Researcher: A loop phenylalanine, just after two aspartates, marks this site on ClpS, the ATP-dependent Clp protease adaptor from a Bacteroidota bacterium.

The target sequence is: MNADYINNPKMDEASSKRGGLNKFLILHNDDFHTFDYVVDALVEVCNHDSAQAEQCAYIAHYKGKCDIKKGRFDKLNVMKQELLEKELIVTIE

The starting nanobody is: EVQLVESGGGLVQTGDSLRLSCAASGSTFGTRSSAWFRQAPGKQRELVARVSSRGSASYADFAKVRFTISRDTAKQTVYLQMSSLRPEDTAVYYCAVIDGGSLYWGQGTQVTVSS

Modeller: Every structure and binding change here is a computed prediction, not a measurement. All substitutions are in the nanobody, numbered sequentially rather than by an antibody scheme.

Researcher: What do Ser56Gly and Ser58Gly in CDR2 do, with Leu103Ile in CDR3?

Modeller: Ser56 grazes the target's Phe32, Ser58 rests on its Asp30 to Phe32 loop and hydrogen-bonds to the Asp31 backbone, and Leu103 meets its Leu84. The modelled interface improves, making this the best design so far. Gly58 loses the hydrogen bond and Ile103 retains Leu84, while the nanobody shifts, settling its Leu47 and Arg50 against target Asp30. The glycines may allow this reseating, though no substitution is isolated.

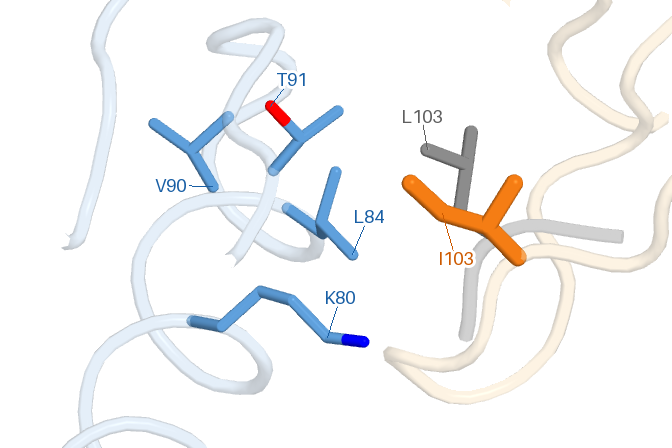
Leu103Ile near target Leu84 and Thr91, with the old side chain gray, the new one orange and target residues blue. Each close-up shows one of several predicted models, with close polar atoms joined by dashes; the text goes by what most predictions agree on, which may be fewer bonds.

Researcher: And Arg50Met in CDR2?

Modeller: Arg50 forms salt bridges with target Asp30 and Glu87 and lies against Phe32 and Ile89. The substitution is predicted to destabilize the complex severely, leaving no reliable pose. Methionine offers hydrocarbon but no charge, so losing both bridges is the likely cause.

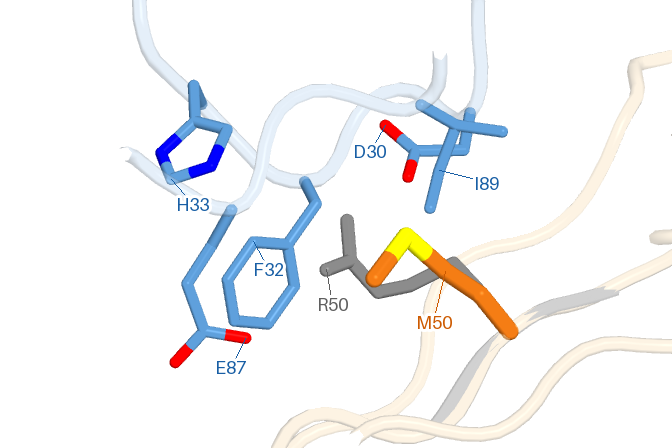
Arg50Met overlaid on the earlier pose, with target Asp30, Phe32 and Glu87.

Researcher: What about Ser53Asp and Tyr59Lys in CDR2, with Gly101Ala in CDR3?

Modeller: Ser53 hydrogen-bonds to target Glu87, Tyr59 pairs backbones with target Asp30, and Gly101 skims the target helix around Gln81. The modelled interface deteriorates. Lys59 keeps the backbone bond, and Ala101 meets target Gln81 and bonds through its backbone to Lys80. Asp53, however, puts negative charge beside Glu87, so repulsion may contribute.

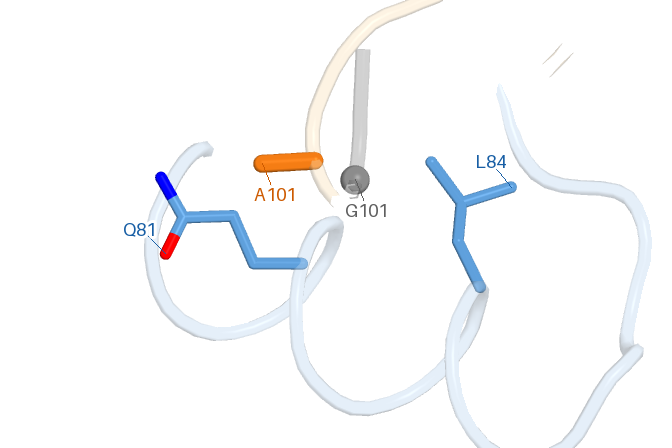
Gly101Ala near target Gln81 and Leu84, with the old binder overlaid on the new pose.

Researcher: How about Ser33Phe in CDR1, Ala57Thr in CDR2 and Ile98Val in CDR3?

Modeller: Ser33 and Ala57 brush target Glu87 and Phe32 respectively, while Ile98 leans on target Leu84. The modelled interface deteriorates sharply, with no dependable placement. Phenylalanine might crowd the site, or the shorter valine loosen packing, but the effects cannot be separated.

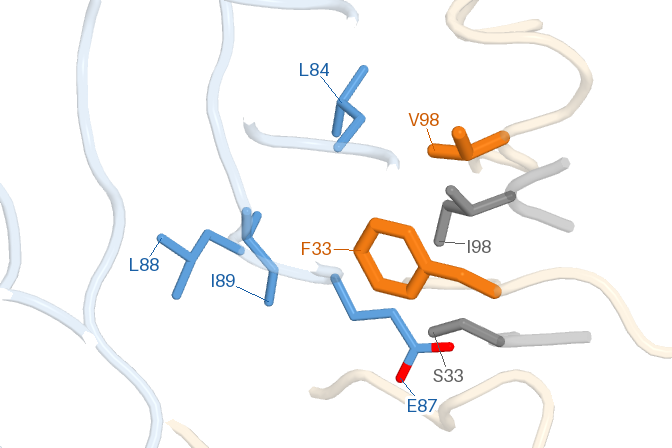
Ser33Phe and Ile98Val with target Leu84, Glu87 and Ile89.

Researcher: What does Ala57Gln do alone?

Modeller: Ala57 has only that glancing contact with target Phe32. The substitution is predicted to destabilize the complex greatly, and the pose becomes uncertain. So slight a contact does not explain this.

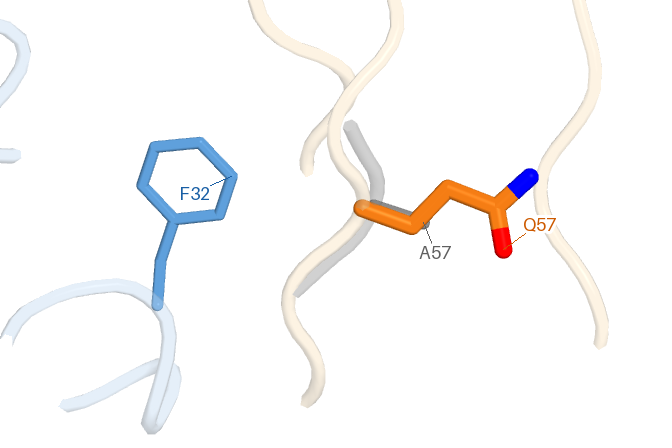
Ala57Gln overlaid on the earlier pose beside target Phe32.

Researcher: And Gly101Thr?

Modeller: Gly101 lightly touches target Lys80, Gln81, Leu84 and Glu85. The modelled interface deteriorates, although Thr101 rests against Gln81. As with alanine, added contact brings no net gain, perhaps because this loop needs glycine's flexibility.

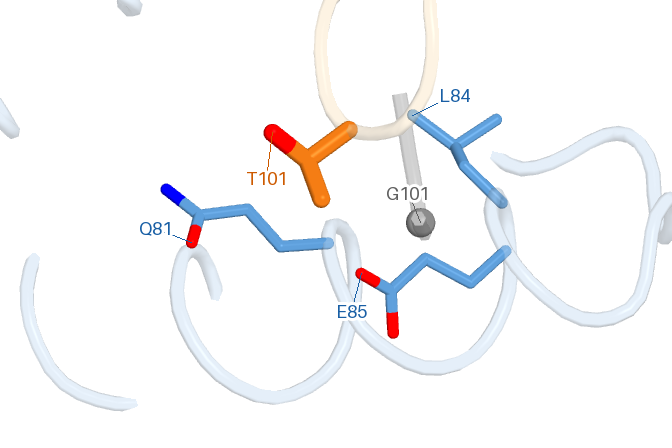
Gly101Thr with target Gln81, Leu84 and Glu85.

Researcher: What of Ser33Thr, Ala57Ile and, in CDR3, Ser102Arg?

Modeller: The old residues graze target Glu87, Phe32 and Leu84 respectively. The modelled interface is essentially unchanged, and the substitutions are not kept. Thr33 brushes target Ile89, Ile57 target Phe32, and Arg102 target Ala3 and Tyr5, while Ser53 loses its backbone bond to Glu87. Trading marginal contacts apparently matters little.

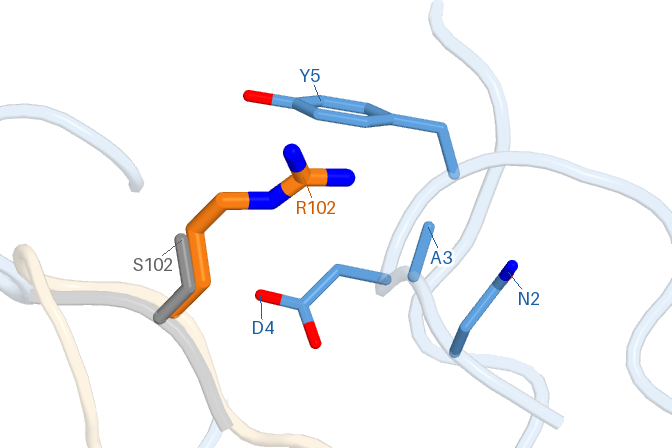
Ser102Arg near target Ala3 and Tyr5, with the old binder overlaid on the new pose.

Researcher: What about Arg54Ser in CDR2 with Gly100Arg in CDR3?

Modeller: Arg54 just reaches target Glu87, and Gly100 skims target Gln81 and Glu85. The pair is predicted to stabilize the complex and is carried forward. Ser54 has no persistent contact, and Arg100 only grazes Glu85. Charge attraction there might help, but the contacts offer little explanation.

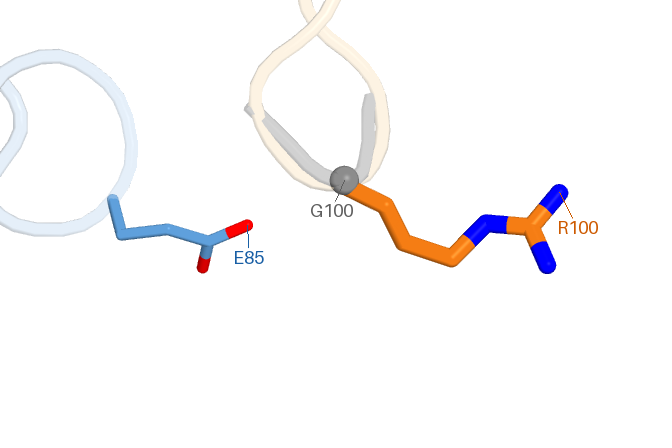
Gly100Arg near target Glu85, with the old binder overlaid on the new pose.

Researcher: How do Ser33Glu, Ser52Leu in CDR2, and Ile98Leu fare?

Modeller: Ser33 now hydrogen-bonds to target Glu87, Ser52 sits against target Phe32, and Ile98 against target Leu84. The modelled interface deteriorates badly. Both leucines keep those partners, and Leu52 also meets Glu87, but the pose shifts. Glu87 loses its salt bridge to Arg50 and its hydrogen bonds to Ser53, while Glu33 merely brushes target Ile89. Added bulk and negative charge plausibly disrupt this network.

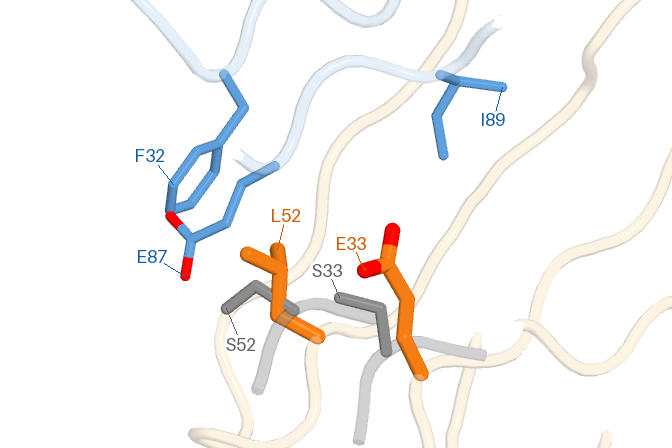
Ser52Leu and Ser33Glu with target Phe32, Glu87 and Ile89.

Researcher: And Arg50Asp?

Modeller: Arg50 still bridges target Asp30 and Glu87. Aspartate is predicted to destabilize the complex severely, and no credible pose remains. An acid between two acids should be repelled, and the methionine result suggests that neutrality is insufficient too.

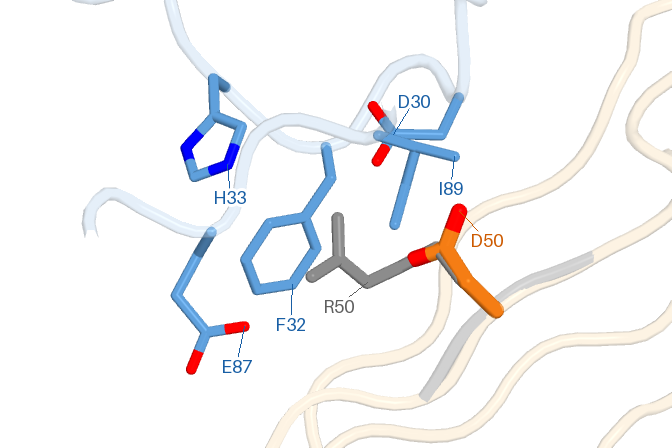
Arg50Asp overlaid on the earlier pose, with target Asp30, Phe32 and Glu87.

Researcher: What happens with Gly56Ala, Arg100Ile and Gly101Asn?

Modeller: Gly56 grazes target Phe32, while Arg100 and Gly101 skim the target helix near Glu85. The modelled interface deteriorates greatly, leaving the placement unresolved. Losing two flexible glycines or a positive charge could each contribute.

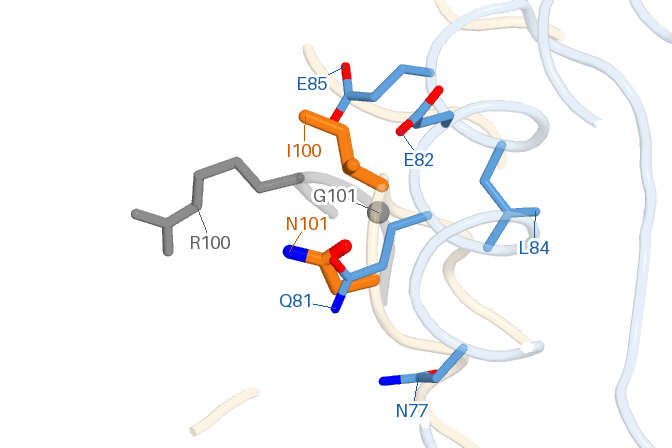
Arg100Ile and Gly101Asn overlaid on the earlier pose, with target Gln81, Leu84 and Glu85.

Researcher: What about Ser52Ala, Ala57Gln and Ser102Leu?

Modeller: Ser52 rests on target Phe32, Ala57 brushes it, and Ser102 grazes target Leu84. The modelled interface improves, giving a new best design so far. Ala52 keeps the ring contact, Gln57 stays peripheral, Leu102 skims target Gln81 and Leu84, and framework Trp105 reaches target Asp4. Small, nonpolar alanine may suit the ring, though credit cannot be assigned. Since Ala57Gln alone is strongly unfavorable, its effect seems to depend on context.

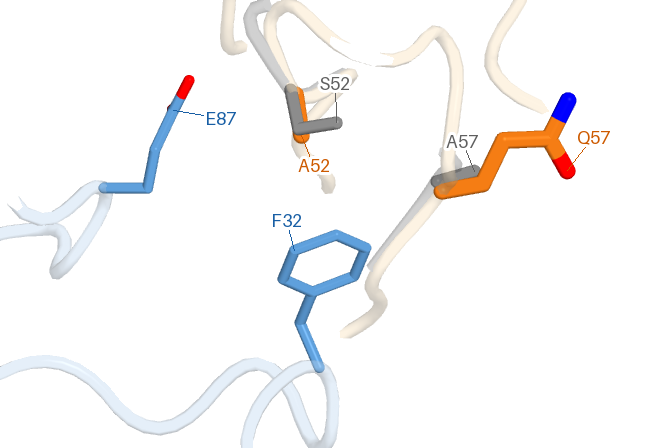
Ser52Ala and Ala57Gln with target Phe32 and Glu87.

Researcher: And Gly58Ile?

Modeller: Gly58 lightly contacts target Asp30 and Phe32. Isoleucine is predicted to destabilize the complex heavily, with no trustworthy pose. Serine fits here in the starting design, but a larger, branched side chain probably lacks room.

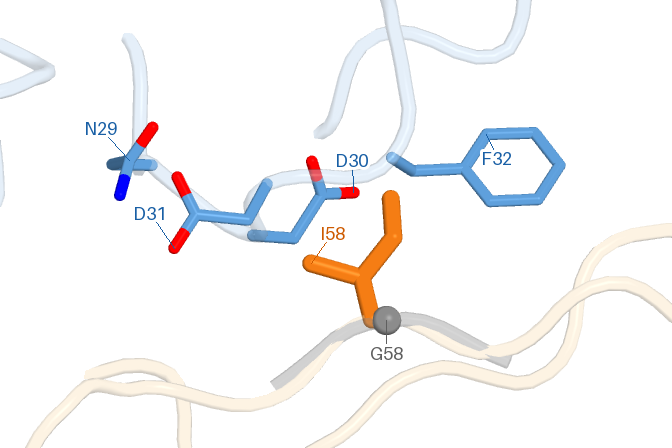
Gly58Ile overlaid on the earlier pose, with target Asp30, Asp31 and Phe32.

Researcher: How about Ser53Met, Gly56Trp and Ile103Trp?

Modeller: Ser53 hydrogen-bonds to target Glu87, and Gly56 grazes target Phe32. Ile103 lies against target Leu84 and Asp4, pairing backbones with the latter. The modelled interface deteriorates drastically, and the nanobody cannot be placed reliably. Losing the serine hydroxyl and adding two bulky rings are both plausible causes.

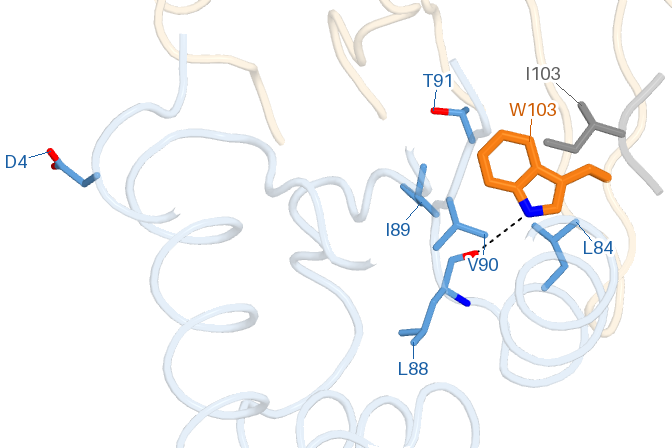
Ile103Trp with target Asp4, Leu84 and Ile89.

Researcher: What do Ser33Arg, Gly56Ser and Gly58Pro do?

Modeller: Ser33 bonds to target Glu87, and both glycines border target Phe32. Together the substitutions are predicted to destabilize the complex severely, leaving no clear pose. The starting design accommodates Ser56, so proline's rigid backbone or arginine's length is the likelier problem.

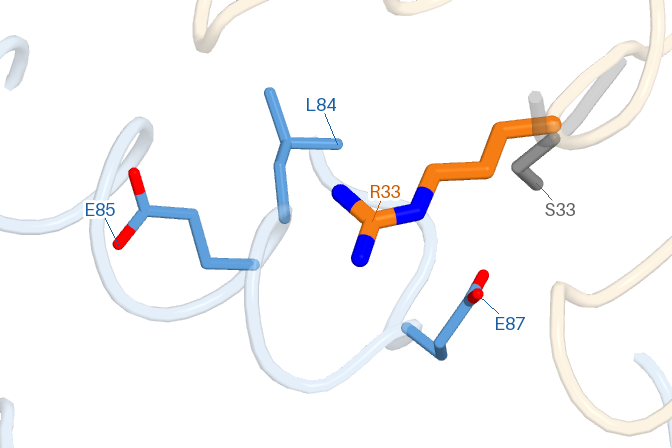
Ser33Arg overlaid on the earlier pose, with target Leu84, Glu85 and Glu87.

Researcher: And Ser33Leu?

Modeller: This also replaces the serine that hydrogen-bonds to target Glu87. The modelled interface improves, and the substitution is kept. Leu33 nestles against target Glu87 and Ile89, Arg50 gains a hydrogen bond to target His33, and Trp105 leaves target Thr91. Nonpolar packing seems to outweigh the lost serine bond.

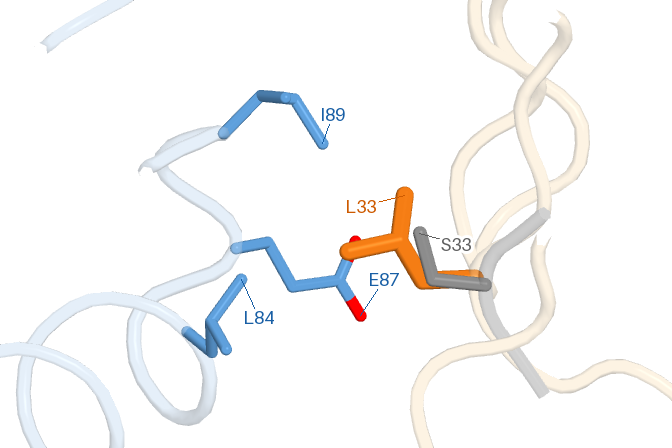
Ser33Leu with target Leu84, Glu87 and Ile89.

Researcher: Which design is best overall?

Modeller: That one, whose interface is confidently predicted and far better than the starting model's. It carries Ser33Leu, Ser52Ala, Arg54Ser, Ser56Gly, Ala57Gln, Ser58Gly, Gly100Arg, Ser102Leu and Leu103Ile.

Its sequence is: EVQLVESGGGLVQTGDSLRLSCAASGSTFGTRLSAWFRQAPGKQRELVARVASSGGQGYADFAKVRFTISRDTAKQTVYLQMSSLRPEDTAVYYCAVIDRGLIYWGQGTQVTVSS

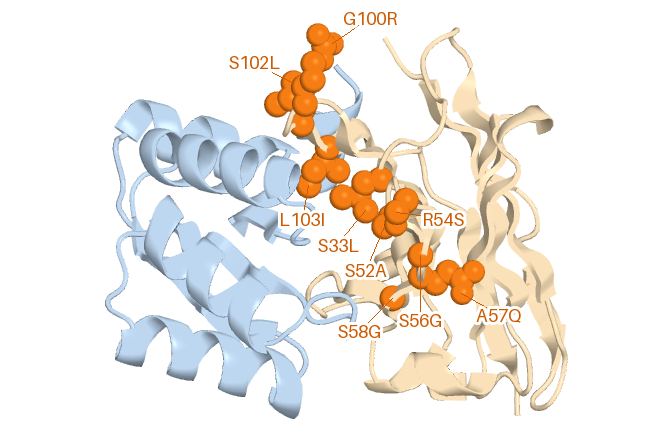
The final complex, with the target pale blue, the binder pale orange and side chains that differ from the start as orange spheres.

Researcher: So what does this target want from a binder?

Modeller: The predictions favor Arg50 between target Asp30 and Glu87, supported by Ser53's hydrogen bonds to Glu87. They favor small residues at binder positions 52, 56 and 58 around target Phe32, and glycine at 101 beside the helix. Medium aliphatic side chains suit the rest: Leu33 on target Glu87 and Ile89, and Ile98 and Ile103 on target Leu84. The framework adds Phe37 and Leu47 against target His28 and Ile89, and a salt bridge from Lys64 to target Asp31.

They argue most directly against replacing Arg50 or putting branched side chains at 58 or 101. Acids near target Glu87 and large aromatics at 33, 56 or 103 also look unfavorable, though that evidence comes only from combined substitutions.